How can a nanobody grip a site where exposed aromatic and aliphatic side chains lie among acidic ones? Such a surface, formed mostly of strands and loops, occurs on the bacterial ribosomal silencing factor RsfS. A binder must cover the nonpolar patches while leaving each carboxylate in water or giving it a partner.

Target sequence: MAKTDAQRAEHEPAPIPDDVRGVIDAALDRKATRVTLMDLRGAGAFTDFFVICTGTNIRQVQAIADAVEEKLKAQGLRPAHVEGYDRAEWILLDYFDFIVHVFMPDTREFYSLDRLWGTAARTEMAAEVR

Starting nanobody: QVQLQESGGGLVQPGGSLRLSCAASGSISNYYDMGWYRQAPGKQREPVAISLTESYTRYAEPVKGRFTISRDNAQNKVYLQMNSLKPEDTAVYYCWLFDVPDLDESWGQGTQVTVSS

In silico complex, binder last:
Amino acid sequence: MAKTDAQRAEHEPAPIPDDVRGVIDAALDRKATRVTLMDLRGAGAFTDFFVICTGTNIRQVQAIADAVEEKLKAQGLRPAHVEGYDRAEWILLDYFDFIVHVFMPDTREFYSLDRLWGTAARTEMAAEVR
Amino acid sequence: QVQLQESGGGLVQPGGSLRLSCAASGSISNYYDMGWYRQAPGKQREPVAISLTESYTRYAEPVKGRFTISRDNAQNKVYLQMNSLKPEDTAVYYCWLFDVPDLDESWGQGTQVTVSS
């Protein structure tokens, strides 16, 4: 048993499950932006996590969804439902215990991201656990 | 942020029906997750029906086959049709909306549903 870490673990959120971490990793590998994890455990919600991320065009949105599905398939998981793949404006992957949303930004937000002066394009990590 | 107002609650006999309505202050987008939660006295709030898309909905097991969620984007409304009501359905029902692109969550103030003889 780690020293005082067991007492600190009582006051910290439980670790993110490996399958949810795999989603985040797969999305980041495909250069998804604004990758956000919302932890809904203990809130009485209909699912345990939302993973929300953004691609800049239809092909990237589809590639992100493909990477997530392939990563989780390697772990023995298949989605209960997939919707929106062909148009790729918003793809939903329902894994029951967590939901993955992959969407294109609003056109104005898309142009703003393309016009970042002097700033390299960056991939955001999931920053918050709710 | 979208504001939500529920209506349609009330007292109904077991086996009866009730239709809840939720009016949104702005246009309802296809990018919103929407639904209904409920909270009975002394219990934790629980999901009832969640519309993840216009055509894909998840229902809590106790309400499957009895409750139906629907959207009317033209009128900026979400509905919950509740049939074959039981005393166990007595609760405050909350409309819920999540604006996925903007990461904004909205809750209504609730409407009381009481199923009693």

Each chain is numbered sequentially, without an antibody numbering scheme. All structures and binding effects here come from a prediction model's assessment of the interface, not from measurement. Each mutant is built on and compared with the working design, the best so far.

Problem. What happens when the CDR2 swaps Y56M and R58K are made together?

Solution. Predicted affinity falls sharply. Binder Tyr56 lies against target His81 and hydrogen-bonds to target Asp94. Binder Arg58 forms a salt bridge with that aspartate and bonds to the target backbone at Phe46 and Phe96. Methionine has no hydroxyl and lysine cannot match arginine's spread of donors, so this network probably suffers, although the mutant cannot be placed reliably.

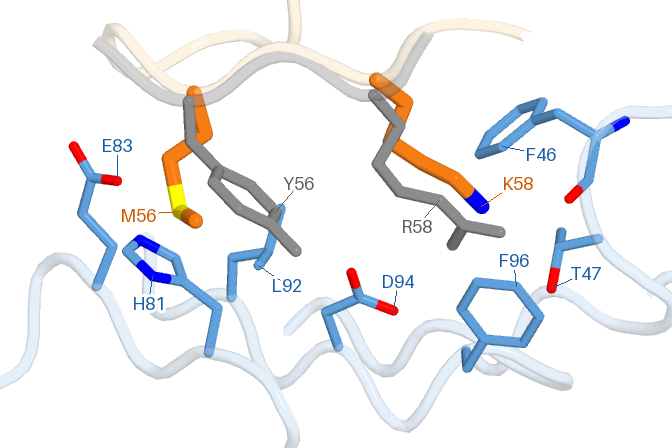
Y56M and R58K overlaid on the earlier pose, with old side chains gray, new ones orange, and target residues including His81, Asp94 and Phe96 blue. These views use one predicted model apiece and draw its polar contacts as dashes; a bond that most other predictions lack is treated as absent in the text.

Problem. How does N30G in CDR1 fare with L52R in CDR2?

Solution. The pair is predicted to weaken binding. Binder Asn30 only grazes target Trp90, whereas Leu52 rests against target Phe46. A charge in that nonpolar contact is a plausible cause, but the mutant's pose is uncertain and glycine's flexibility may also matter.

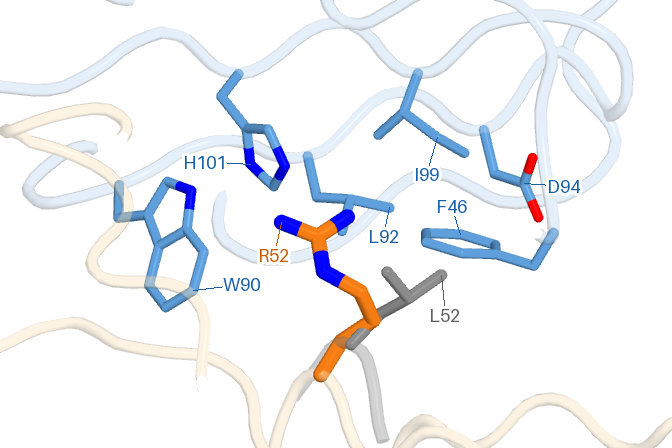
L52R overlaid on the earlier pose, near target Phe46, Leu92 and Ile99.

Problem. What does Y31K in CDR1 do alone?

Solution. It is predicted to be strongly deleterious. Binder Tyr31 hydrogen-bonds to target Glu89 and leans on target Trp90. Lysine could in principle pair with the glutamate, yet no convincing complex emerges, suggesting that charge cannot replace the ring and hydroxyl.

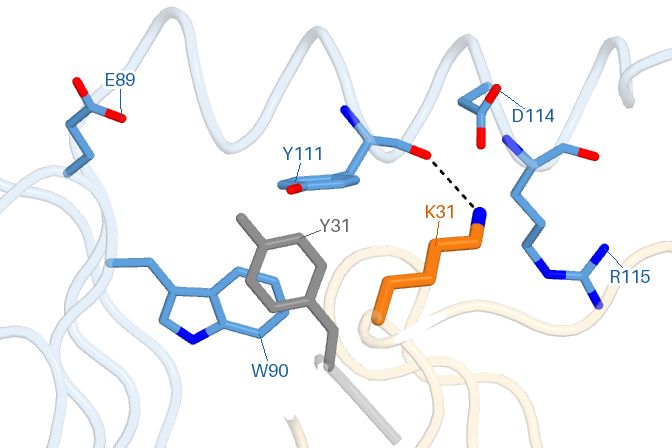
Y31K with target Glu89, Trp90 and Tyr111.

Problem. Does combining L52S and Y56N in CDR2 help or hurt?

Solution. It is expected to hurt badly. Both new side chains are small and polar, and probably cover less than the leucine does on target Phe46 and the tyrosine on target His81 and Asp94. No dependable pose is available to check this.

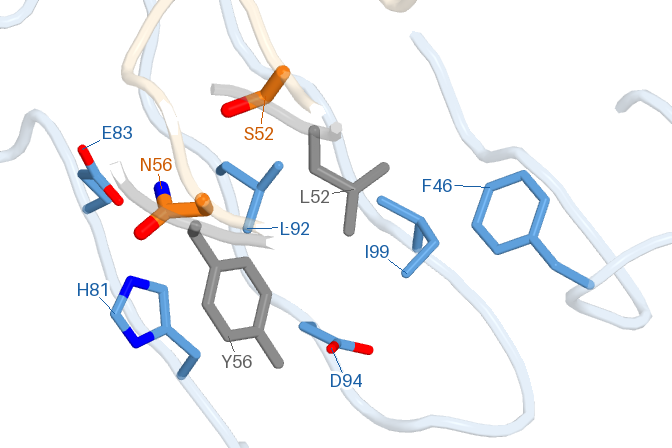
L52S and Y56N overlaid on the earlier pose, near target Phe46, His81 and Asp94.

Problem. What if the same positions take L52Y and Y56I?

Solution. Predicted affinity again falls steeply, and the binding mode is unresolved. Isoleucine cannot hydrogen-bond to target Asp94, and tyrosine may crowd the space beside target Phe46. The starting nanobody remains the working design.

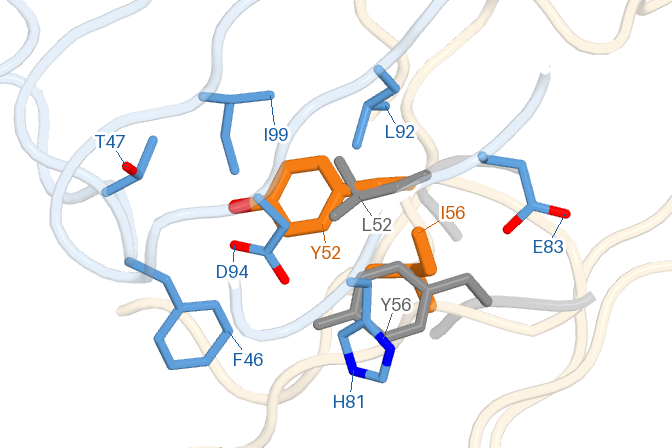
L52Y and Y56I with target Phe46, His81 and Asp94.

Problem. What follows from D102R and D104E in CDR3?

Solution. Predicted affinity rises, and both swaps are kept. Binder Asp102 sits near the like charge of target Glu109, while arginine lies against that glutamate and forms a salt bridge. Binder Glu104 merely brushes target Arg115. Turning repulsion into attraction is the likelier explanation, though neither swap is tested alone.

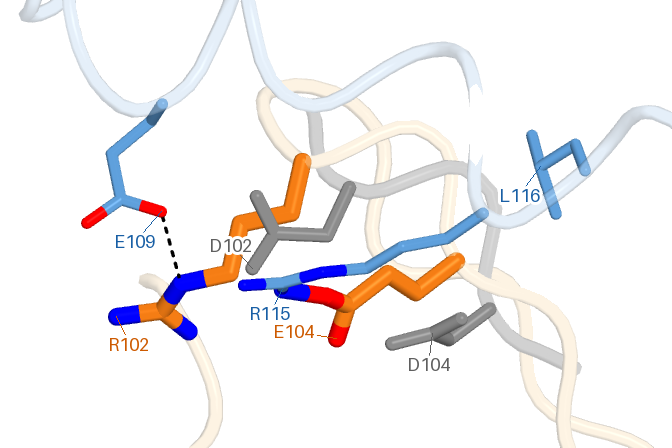
D102R and D104E with target Glu109, Arg115 and Leu116.

Problem. How does the design respond to P101A in CDR3?

Solution. The swap is predicted to be beneficial and joins the working design. Binder Pro101 by now only skims target Glu109 and Phe110; alanine settles against target Phe103. The pose shifts, adding hydrogen bonds from binder Tyr31 to the target Met104 backbone and from binder Asp33 to target His101, while binder Thr53 loses its bond to target Glu83. Removing proline's constraint may let the loop seat better.

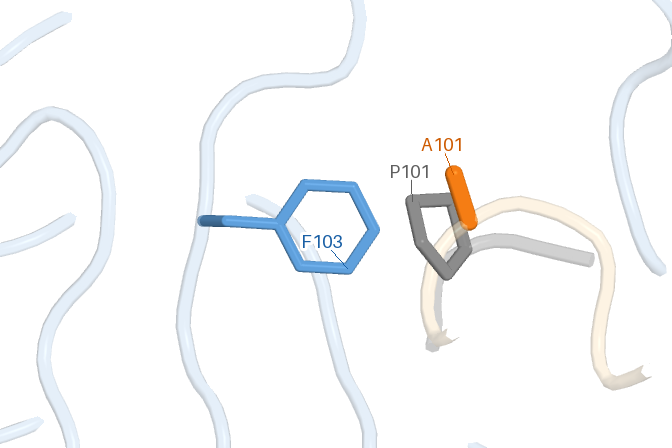
P101A beside target Phe103, with the old binder overlaid on the new pose.

Problem. What is the effect of L103W with E105H, both in CDR3?

Solution. They are predicted to weaken binding greatly. Tryptophan keeps the leucine's contacts with target Thr36 and Ile52 and adds target Leu37, Met38 and Arg122, while binder His105 finds no steady partner. But the nanobody moves: its Leu52 and Trp96 leave target Phe46, and its Gln44 loses a hydrogen bond to the target Gly42 backbone. The bulky ring may gain local contact at the expense of the wider fit.

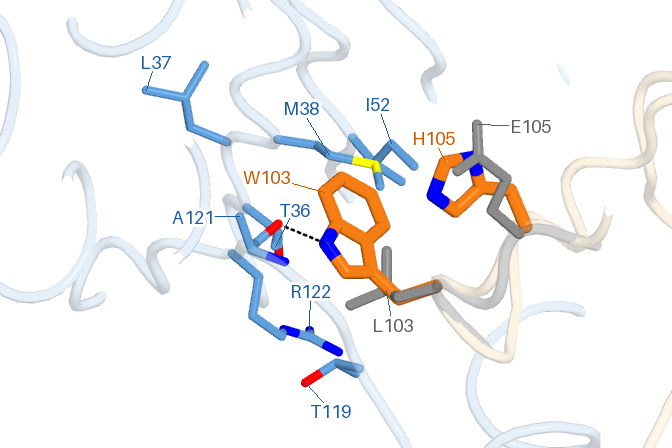
L103W and E105H near target Thr36, Met38 and Ile52, with the old binder overlaid on the new pose.

Problem. How do N30R in CDR1 and L103I in CDR3 perform together?

Solution. They are expected to help, and both carry forward. Binder Arg30 trades a glancing touch on target Trp90 for a salt bridge with target Glu89. Binder Ile103 retains target Thr36 and Ile52 and adds Met38 without extra bulk. Either the charge pair or the branched shape could be responsible.

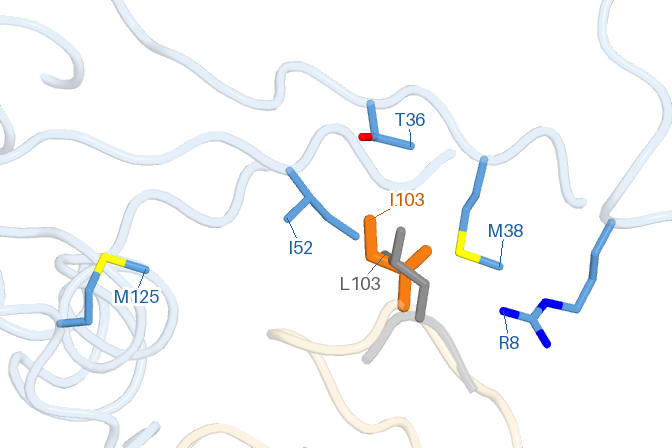
L103I with target Thr36, Met38 and Ile52.

Problem. What comes of R30K and D33H in CDR1?

Solution. This mutant is predicted to strengthen binding and becomes the working design. Binder Lys30 gives up the salt bridge and scarcely reaches target Glu89. Where binder Asp33 touches target Trp90 and hydrogen-bonds to His101, histidine nestles against both and target Phe50. The pose adjusts, restoring the bond from binder Thr53 to target Glu83. A ring plausibly suits this aromatic cluster better than a carboxylate, though the swaps' effects cannot be separated.

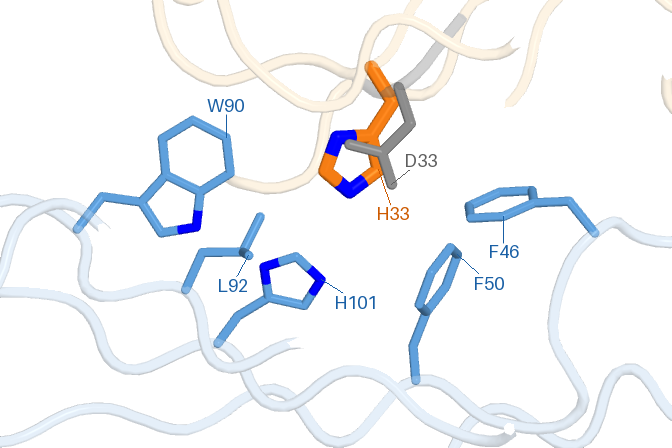
D33H with target Phe50, Trp90 and His101.

Problem. Which way do Y31V and Y32G in CDR1 move the prediction?

Solution. Predicted affinity falls. Valine still meets target Trp90 and Phe103, but loses the tyrosine's hydrogen bond to target Glu89 and contact with Thr107. Binder position 32 hardly engages the target either way, although glycine could loosen the loop.

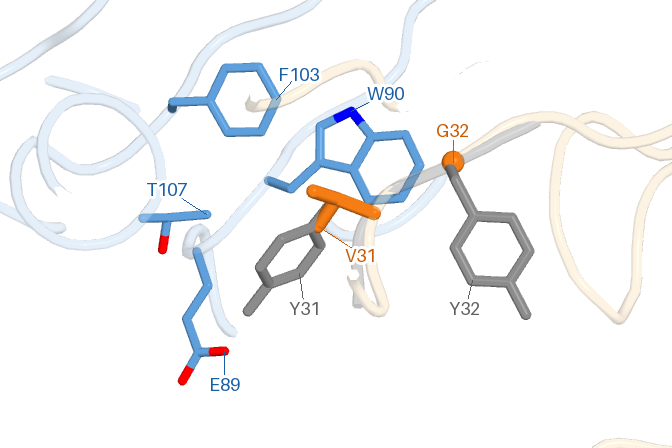
Y31V and Y32G with target Glu89, Trp90, Phe103 and Thr107.

Problem. What do T53I and Y56K do in CDR2?

Solution. They are predicted to be severely deleterious, and no trustworthy pose results. Isoleucine lacks the hydroxyl that binder Thr53 offers target Glu83, and lysine lacks the ring that binder Tyr56 sets against target His81 and Asp94. Both losses may contribute.

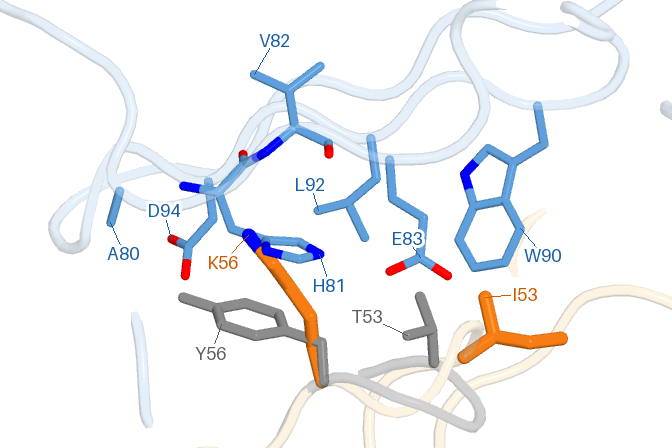
T53I and Y56K overlaid on the earlier pose, near target His81, Glu83 and Asp94.

Problem. How does I50V in CDR2 fare?

Solution. It is predicted to be about neutral, and the working design keeps Ile50. Both side chains reach target Phe46, so the extra carbon appears dispensable.

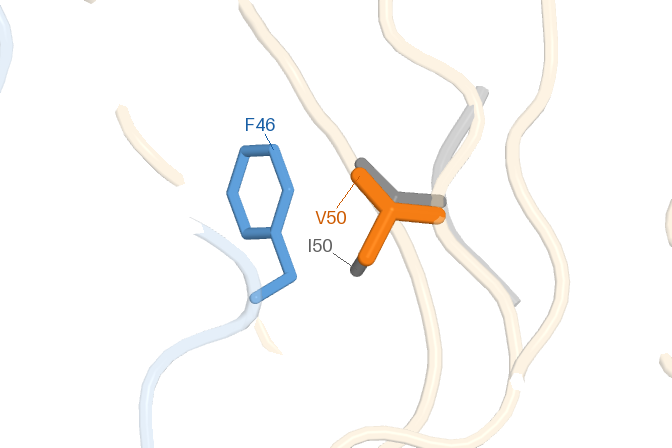
I50V beside target Phe46.

Problem. What happens with Y32W in CDR1 and R58H in CDR2?

Solution. The combination is expected to hurt. Binder Trp32, like the tyrosine, only brushes target Trp90. Binder His58 still contacts target Phe46 and Phe96 but loses the bonds to their backbones, and a hydrogen bond replaces the salt bridge to target Asp94. Arginine's reach and charge are probably what is missed.

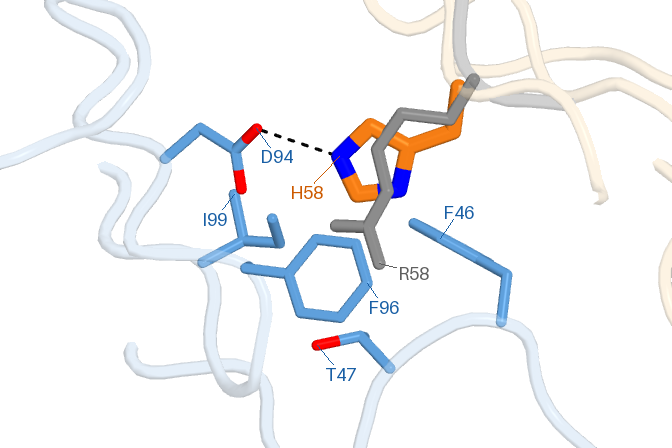
R58H with target Phe46, Asp94 and Phe96.

Problem. Do I103L and E105W in CDR3 help or hurt?

Solution. Binding is predicted to weaken. Leucine keeps target Ile52 and gains Leu116 but leaves Thr36 and Met38; tryptophan newly reaches target Leu40 and Phe50. Meanwhile, binder framework residues Tyr37 and Gln44 lose hydrogen bonds to the target backbone at Phe46 and Gly42. The added nonpolar contact apparently fails to repay these losses.

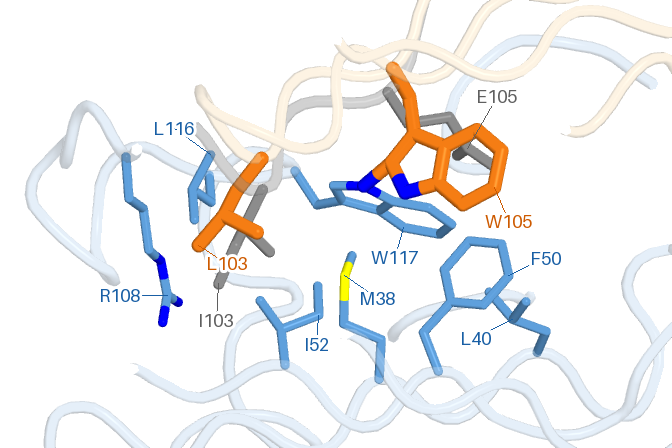
I103L and E105W with target Met38, Leu40, Phe50 and Ile52.

Problem. What does Y56R in CDR2 do alone?

Solution. Predicted affinity falls a long way. Arginine abandons the tyrosine's partners, target His81 and Asp94, for a salt bridge with target Asp97. The pose shifts, and binder Tyr37 and Gln44 lose their bonds to the target backbone. This single swap suggests that Tyr56 helps position the whole nanobody.

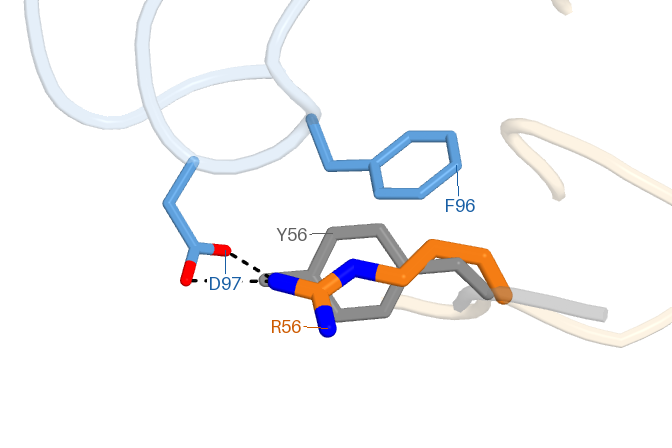
Y56R near target Phe96 and Asp97, with the old binder overlaid on the new pose.

Problem. How does L52R in CDR2 fare with E105I in CDR3?

Solution. The pair is expected to hurt greatly, and the mutant cannot be placed with confidence. Binder Leu52 touches target Phe46 and Ile99, whereas binder Glu105 has no lasting contact. As with the earlier L52R mutant, a charge in a nonpolar spot is the likelier cause.

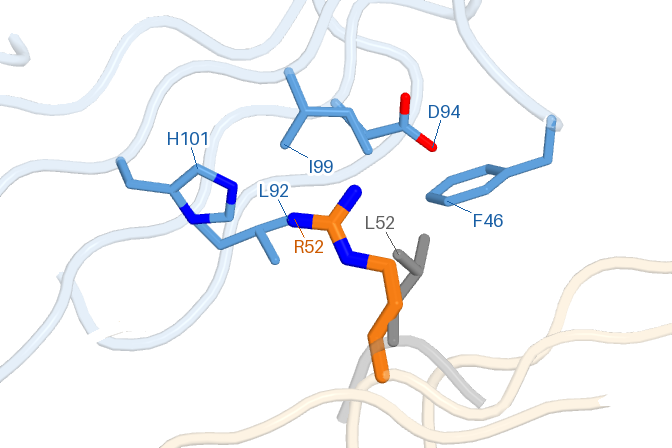
L52R overlaid on the earlier pose, near target Phe46, Leu92 and Ile99.

The best design overall carries N30K, D33H, P101A, D102R, L103I and D104E. Its interface is modelled with confidence, and its predicted binding is far better than at the start.

Final sequence: QVQLQESGGGLVQPGGSLRLSCAASGSISKYYHMGWYRQAPGKQREPVAISLTESYTRYAEPVKGRFTISRDNAQNKVYLQMNSLKPEDTAVYYCWLFDVARIEESWGQGTQVTVSS

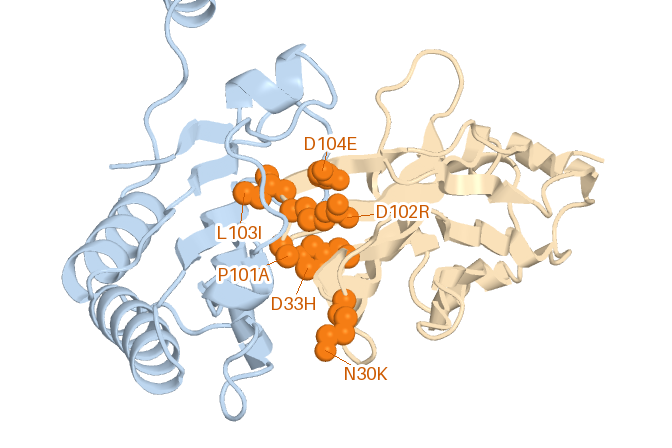
The final complex, with the target pale blue, the binder pale orange and side chains that differ from the start as orange spheres.

The predictions favor nonpolar cover for two target patches. Binder Pro47, Ile50, Leu52 and Trp96 surround target Phe46, with valine tolerated at position 50. Binder Phe98, Val100, Ala101 and Ile103 spread across target Thr36, Met38, Phe50, Ile52 and Phe103, with alanine preferred to proline at 101. Nearby, binder His33 fits among aromatic rings.

They also favor specific polar partners: binder Tyr31 for target Glu89, Thr53 for target Glu83, Tyr56 and Arg58 for target Asp94, and Tyr37 and Gln44 for the target backbone. Arginine seems preferable to aspartate at binder position 102, although its salt bridge is not among the final design's main contacts.

The predictions argue most clearly against replacing binder Tyr31 or Tyr56. On the weaker evidence of paired swaps, they also disfavor arginine at binder position 52, losing Arg58, and tryptophan at 103 or 105, where new contacts come with the loss of framework hydrogen bonds.